Client: The target is a dirigent protein from the Asteroideae, a subfamily of the daisy family. What kind of site are we looking at?

Consultant: A patch made of strands, loops and a short helical stretch, with a mix of hydrophobic, polar and charged side chains. Every structure and change in binding we discuss is computed, and none is confirmed by measurement.

Client: Here is the target sequence: MAQFIQKHKNTILSILIVSLILQVQCHQFSRKLSPKSHAFKKQKLTHLHFYFQDIAGGDHPTALRVAEAPTTNTSKTGFGATIIIDDPLTEGPNRTSKIIGRAQGMYASADLNVFGLMMAVNFVFLEGKYNGSTVSILGRNGITMPLREMPIVGGTGIFRFARGYVQANTASFNALGDASVEYNVYVLHY

The starting design is a helical minibinder of 88 residues: SILVRMAKETIEMIKRLGRGEISKEEVEIALSDLFDTLKAADIPSMTAEQKMNLFYMVNLTATKNQSGNVKQAQKLLEDFLKELQRLL

In silico complex, binder last:
């Protein structure tokens, strides 16, 4: 008995090894990758500067209210108002300035007492070497404050694995609720 | 102050709108004038943040007026007046 098992041990082990390799290849949901594949890329800190044009008024708004609470209409801050956006990102403060990308996502009035927004927005770049890449922010925007900071939670393309922060400063606004907001973006990526 | 007078006059216009005596377009003009007067005002007792908060209250009032929410527009502008007077 023991000598028979010993005699065929190499053949049995080879079959088991090949079967295990094939099973891993065929049914792989996940596989471990080496973090060293990213160690060949030096980390970069990139500064981006543009104007976020939130166009709520006029004949062609890019920011639309899509939801609200029963109490939003009596709230002094519009609490619960939820807006979806497809806003141009421009090189200069004027809306007629060259478009370099779009801000796509949503914001909601999320503060009972002051004008504070929850922002969930993707910056989609359409120009230069960043064309087709994105940077994602998720944060609080206290829009009456002179300096507002929100974190970068990720990105795509050139900005894969992105972290960092953005700083927002309102450059202009009007009675219709349109705003031109200066953004300085500090993105850490590879 | 001119801002307080304009706010009180605009509140009265909103009440007249609710009675069907004037159009919402007339109220829109009054709110735009109030916005522009606030924008041009130099009020040393008011921070930039406080001034910005007042701008957003006027914008909310204009939104309620445009959508026909006359009672809500009145309430918002009454709250604006109260806050303006507190800051002056």
């Amino acid at each position: 008995m023991a000598q028979f098992i010993q005699k065929h041990k190499n053949t049995i082990l080879s079959i088991l090894i090949v079967s295990l390799i094939l099973q891993v290849q065929c049914h792989q949901f996940s596989r471990k990758l080496s973090p060293k594949s990213h160690a060949f890329k030096k980390q970069k800190l990139t500064h981006l500067h543009f104007y976020f044009q939130d166009i709520a008024g006029g004949d062609h708004p890019t920011a639309l209210r899509v939801a609200e609470a029963p109490t939003t209409n009596t709230s002094k801050t519009g609490f619960g108002a939820t807006i979806i956006i497809d806003d141009p990102l421009t090189e200069g403060p004027n809306r007629t300035s060259k478009i370099i990308g779009r801000a796509q996502g949503m914001y909601a009035s999320a503060d009972l007492n002051v004008f504070g927004l929850m922002m969930a927005v993707n910056f989609v770049f359409l120009e230069g070497k960043y064309n087709g890449s994105t940077v994602s922010i998720l944060g609080r925007n206290g829009i009456t404050m002179p300096l507002r900071e929100m974190p970068i939670v990720g990105g795509t393309g050139i900005f894969r694995f992105a972290r960092g922060y953005v700083q927002a400063n309102t450059a202009s606004f009007n009675a219709l609720g349109d705003a031109s907001v200066e953004y300085n973006v500090y993105v850490l990526h590879y | 102050s001119i801002l307080v007078r304009m706010a009180k006059e605009t509140i009265e216009m909103i009440k007249r709108l609710g009675r069907g005596e004037i159009s919402k377009e007339e109220v829109e003009i009054a709110l735009s004038d109030l916005f522009d007067t606030l924008k041009a005002a130099d009020i040393p007792s008011m921070t930039a943040e406080q001034k910005m908060n007042l701008f957003y209250m006027v914008n909310l009032t204009a939104t309620k007026n445009q959508s026909g929410n006359v009672k809500q527009a009145q309430k918002l502008l009454e709250d604006f007046l109260k806050e303006l007077q507190r800051l002056l």

Each mutant is made from the working design, meaning the best so far, and compared with it. With N59→Y in the binder, is binding tightened or loosened?

Consultant: Loosened, going by the prediction. The edit replaces a small amide in helix 3 with a large aromatic ring. Neither this mutant nor the starting design can be placed reliably on the target, so contacts cannot explain the result.

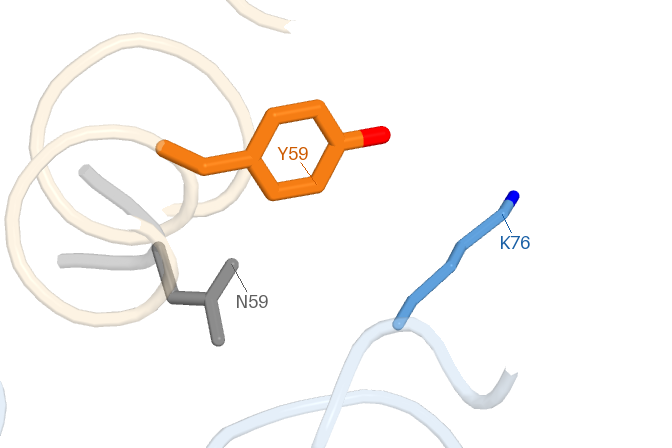
Binder edit N59→Y near target K76, with the old binder laid onto the new pose, the old side chain gray, the new one orange and target residues blue. The close-ups each come from a single predicted structure, whose polar contacts are dashed; a bond that most other predictions lack is treated as absent in the text.

Client: Is the mutant with both M57→Q and N59→Y worse at binding than the working design?

Consultant: Yes, it is predicted to be worse. It has the same tyrosine and also makes a hydrophobic position in helix 3 polar. Its placement is uncertain, and since the tyrosine alone is unfavorable, this says little about the glutamine.

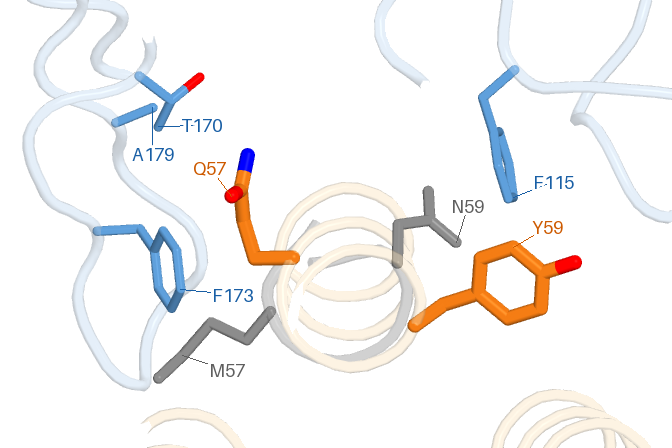
M57→Q and N59→Y with target F115, T170, F173 and A179, the old binder overlaid on the new pose.

Client: Tell me what M52→G does to affinity for the target.

Consultant: It lowers the computed affinity. Glycine removes a hydrophobic side chain from helix 3 and tends to destabilize helices. Either effect could matter, but there is no dependable complex to check them against.

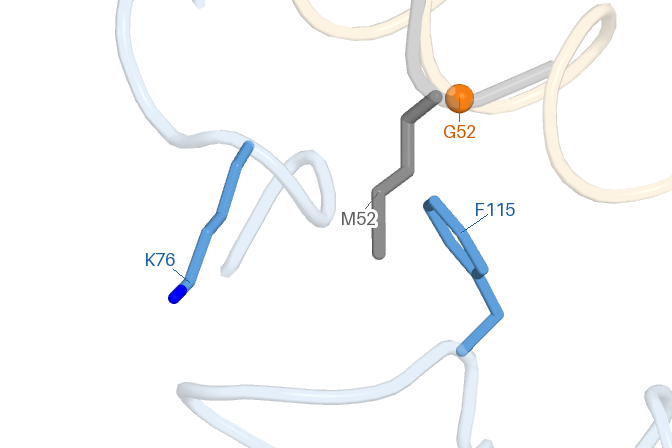
M52→G with target K76 and F115, the old binder overlaid on the new pose.

Client: With E49→R and L76→Y, does binding tighten or loosen?

Consultant: It is expected to loosen. One edit reverses a charge in helix 3, and the other puts a bulkier ring in helix 4. The binder still has no well-defined position, and neither edit can be blamed individually.

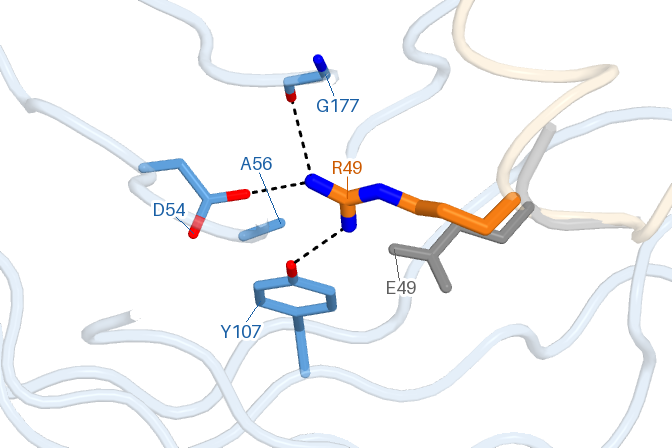
E49→R with target D54, A56, Y107 and G177, the old binder overlaid on the new pose.

Client: Does the mutant with I14→F and G68→S bind worse than the working design?

Consultant: Yes, as modelled. The edits enlarge a hydrophobic residue in helix 1 and replace a flexible loop glycine. The docking is too uncertain to supply a reason, and the starting sequence remains the working design.

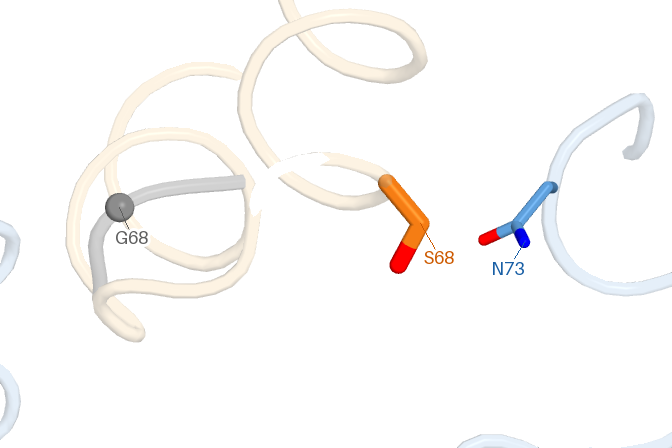
G68→S with target N73, the old binder overlaid on the new pose.

Client: What does S67→R do to affinity?

Consultant: It raises predicted affinity greatly, and this mutant becomes the working design. The binder now takes up a definite position. Its R67, in helix 3, forms a salt bridge with target E68 and lies against target R65, despite their shared positive charge. The bridge may contribute, but arginine also favors a helix more than serine does, and this comparison cannot separate the two effects.

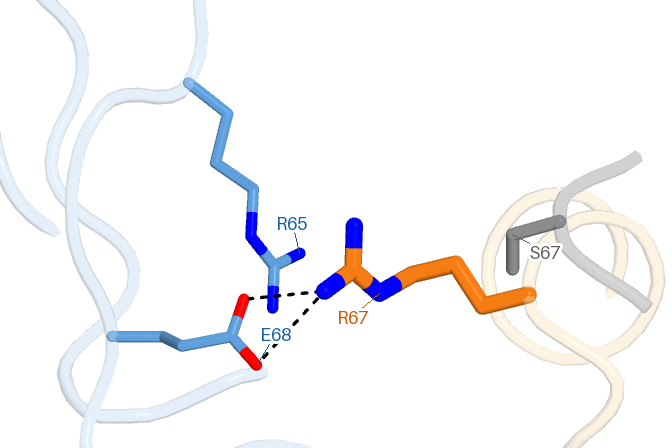
S67→R with target R65 and E68.

Client: With Y56→R, is binding tighter or looser?

Consultant: Looser, by the prediction. Binder Y56, in helix 3, rests against target F115, I143 and T144. Arginine keeps I143 and reaches target F173, but loses the other two, and the binder sits differently. A broad ring probably suits this largely hydrophobic patch better than a flexible, charged chain.

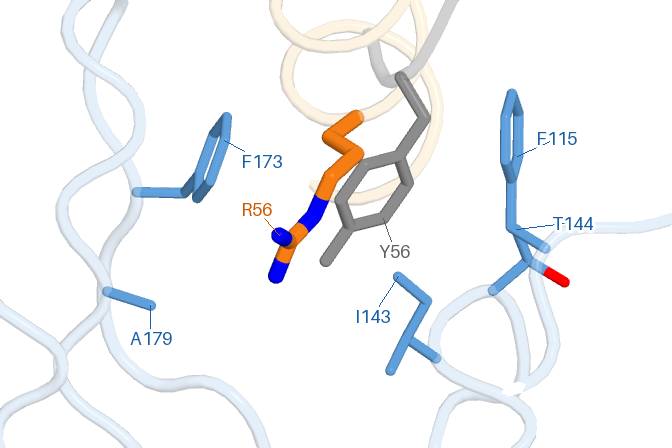
Y56→R with target F115, I143, T144, F173 and A179.

Client: Is the mutant with E49→N and Y56→I a worse binder than the working design?

Consultant: Yes, it is predicted to be far worse, and the pose changes. Binder E49 lies against target T144 and M145, whereas asparagine only grazes target R65. Isoleucine at 56 meets target F115 and F173 but gives up I143 and T144. Both replacements are shorter, so lost reach toward that target loop is a plausible cause, though their shares are unknown.

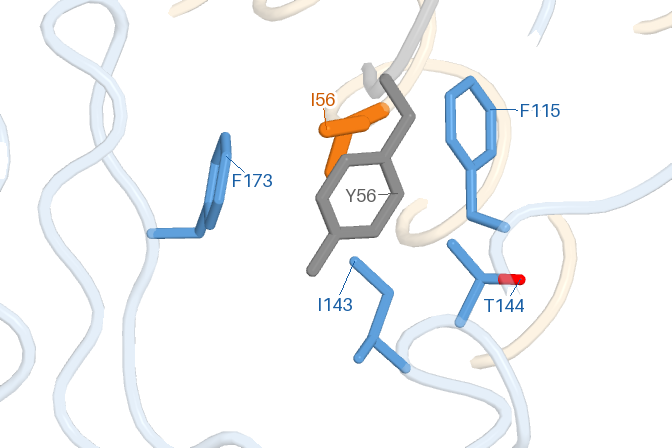
Y56→I with target F115, I143, T144 and F173.

Client: Tell me what E49→W together with L76→H does to affinity.

Consultant: It lowers computed affinity sharply. In the working design, E49 meets target T144 and M145, and L76 brushes target K76. The mutant has no trustworthy placement at all. Tryptophan may be too bulky beside the T144 loop, but the histidine could also be responsible.

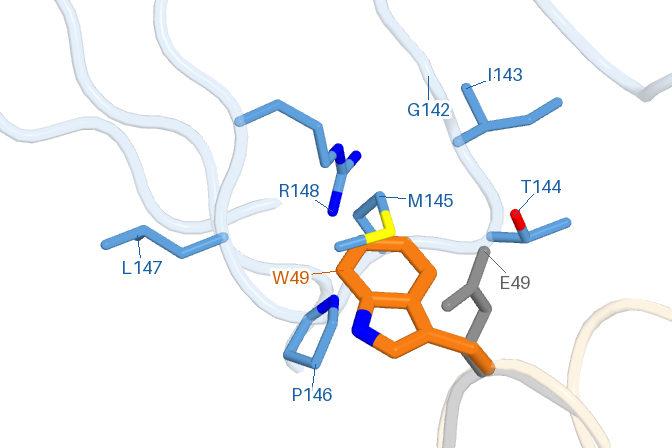
E49→W with target residues G142 through R148, the mutant overlaid on the earlier design's pose.

Client: With F55→L, is binding tightened or loosened?

Consultant: Tightened, according to the prediction, so L55 joins R67 in the working design. The binder's phenylalanine in helix 3 sits against target F173, while leucine makes only light contact there. Less contact does not itself explain a gain. Perhaps the smaller hydrophobic side chain lets its neighbors settle around the target's ring.

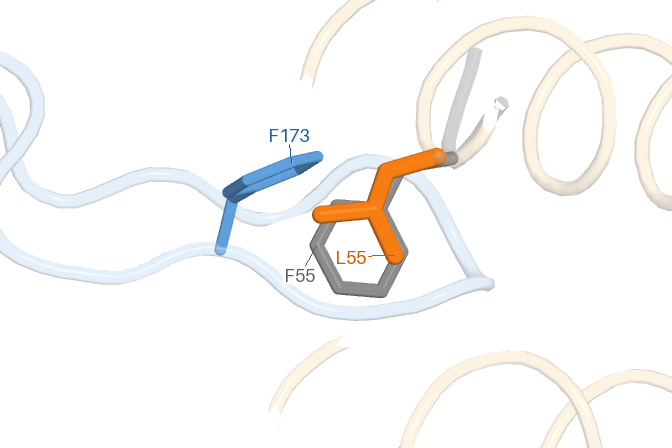
F55→L with target F173.

Client: Is the F35→S mutant worse at binding than the working design?

Consultant: Yes, it is modelled as worse. Binder F35, in helix 2, covers target F173, N174 and A175, while serine just skims A175. Binder N59 gains a hydrogen bond to the backbone of target N174, but that apparently does not make up for losing the ring's broad surface.

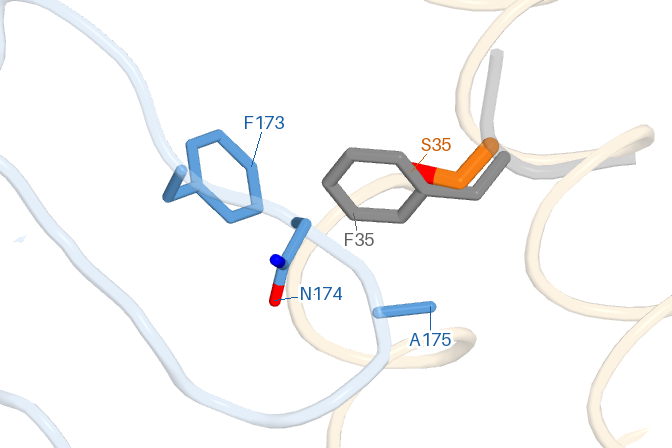
F35→S with target F173, N174 and A175.

Client: What do E28→R and L76→Q do to affinity?

Consultant: They raise predicted affinity, and both enter the working design. Where leucine hardly reaches target K76, glutamine lies against it and hydrogen bonds to its backbone. In helix 2, E28 contacts target L176, but arginine finds no lasting partner. Elsewhere, binder Q72 gains contact with target N73, while binder N59 and N69 lose hydrogen bonds to the target's A175 backbone and N73, respectively. The new backbone bond is an appealing explanation, but the edits come as a pair.

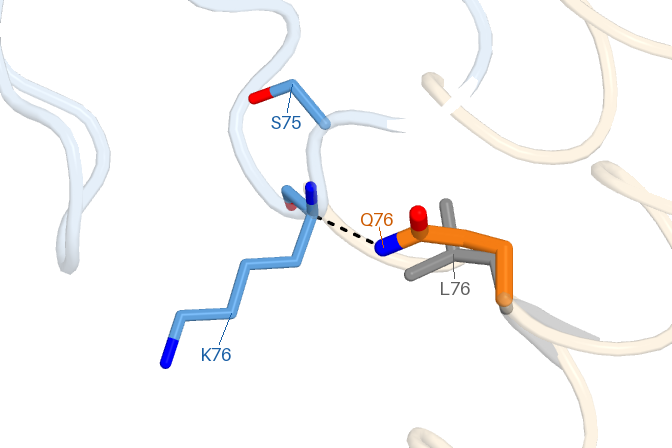
L76→Q with target S75 and K76.

Client: Does K39→D tighten binding or loosen it?

Consultant: Seemingly neither: the prediction is about the same, and the working design keeps K39. This helix 2 lysine hydrogen bonds to the backbone of target F173, a residue the shorter aspartate only brushes. The bond may be worth little, as is common where water competes for the same groups.

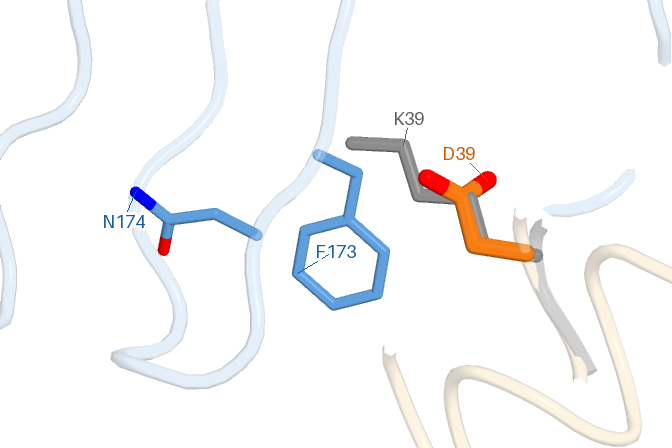
K39→D with target F173 and N174.

Client: Is the mutant with M57→W and R67→Y worse than the working design?

Consultant: Yes, its computed binding is weaker. Binder M57 fits against target F115, which tryptophan scarcely meets despite its size. Tyrosine at 67 stays against target R65 but cannot form the salt bridge to E68. Binder Y56 and L60 gain contact with target T144 and K76, respectively, while binder M52 loses target F173. A rigid ring may fit poorly at either edited position.

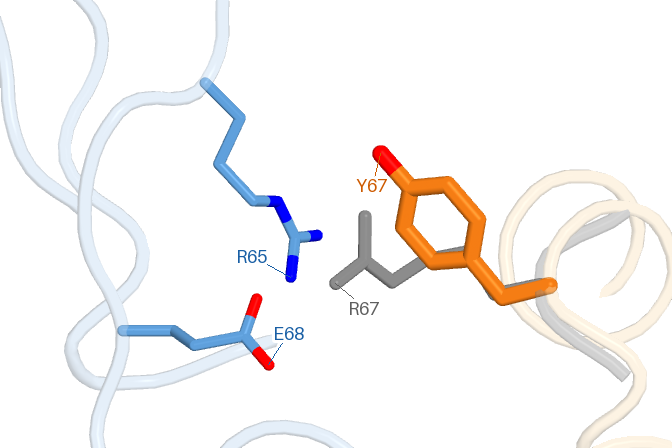
R67→Y with target R65 and E68.

Client: Tell me what Q76→I does to affinity.

Consultant: It lowers the expected affinity, so Q76 stays. Isoleucine still touches target K76, but its side chain cannot hydrogen bond to the backbone. Binder L60 also trades target G78 for K76, and binder Y56 picks up target T144. As a single edit, this supports the idea that glutamine's amide offers something hydrophobic contact does not.

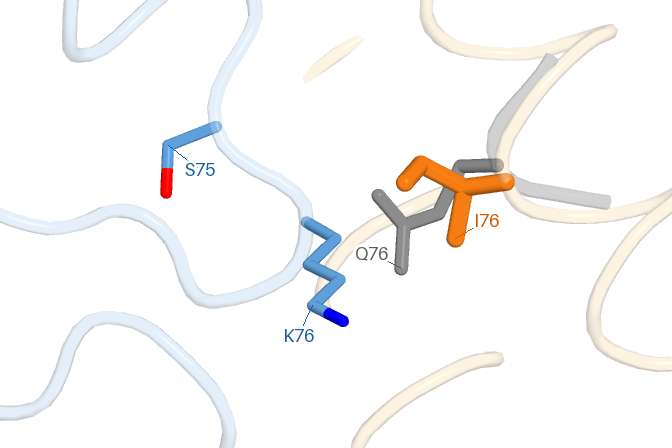
Q76→I with target S75 and K76.

Client: With R67→A, is binding tightened or loosened?

Consultant: Apparently neither, since predicted binding is about equal, and the working design keeps R67. Alanine has no persistent contact with the target, so the E68 salt bridge and the R65 contact look dispensable. Repulsion from target R65 may offset the attraction to E68. The large gain over serine could instead reflect helix stability, because alanine and arginine both favor helices more than serine or tyrosine does.

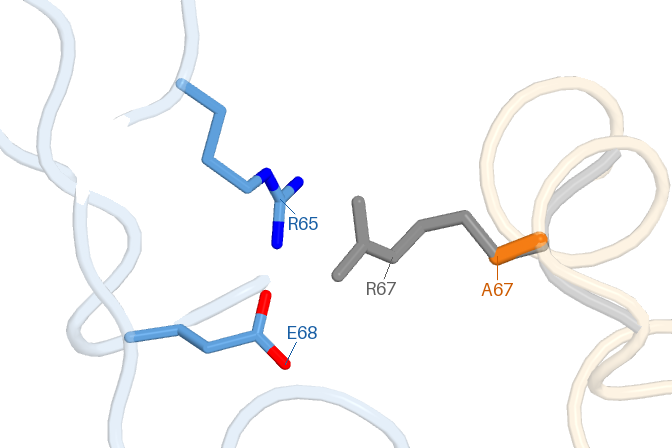
R67→A with target R65 and E68.

Client: Which design is best overall?

Consultant: The one carrying E28→R, F55→L, S67→R and L76→Q. It is predicted to bind far better than the start, and its interface is modelled with confidence.

Its sequence is: SILVRMAKETIEMIKRLGRGEISKEEVRIALSDLFDTLKAADIPSMTAEQKMNLLYMVNLTATKNQRGNVKQAQKQLEDFLKELQRLL

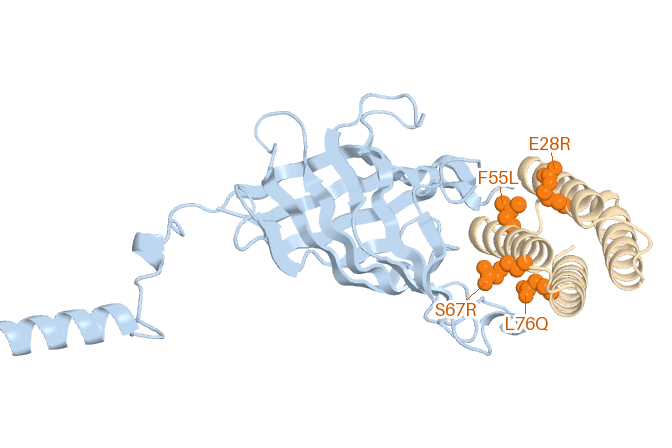
The whole final complex, with the target pale blue, the binder pale orange and the side chains that differ from the start as orange spheres.

Client: So what does this target want from a binder?

Consultant: The predictions favor hydrophobic cover for target F115, I143 and F173, mostly from helix 3. They prefer aromatic rings at binder 56 and, in helix 2, at 35, but leucine over phenylalanine at 55. Binder M52, M57 and L60 add to that surface, and E49 lies against target T144 and M145, although the evidence for keeping E49 and M57 comes only from paired edits.

Beside that patch, they favor polar side chains that reach the target's backbone, notably binder Q76 at target K76. Binder K64 makes similar bonds to target N73 and S75, though no mutant tests it. Position 67 seems to need a good helix former, arginine or alanine, more than a salt bridge, and position 39 tolerates a charge reversal.

What the predictions disfavor is a small polar residue at 35, arginine at 56 and isoleucine at 76. With less structural support, they also argue against glycine at 52 and tyrosine at 59.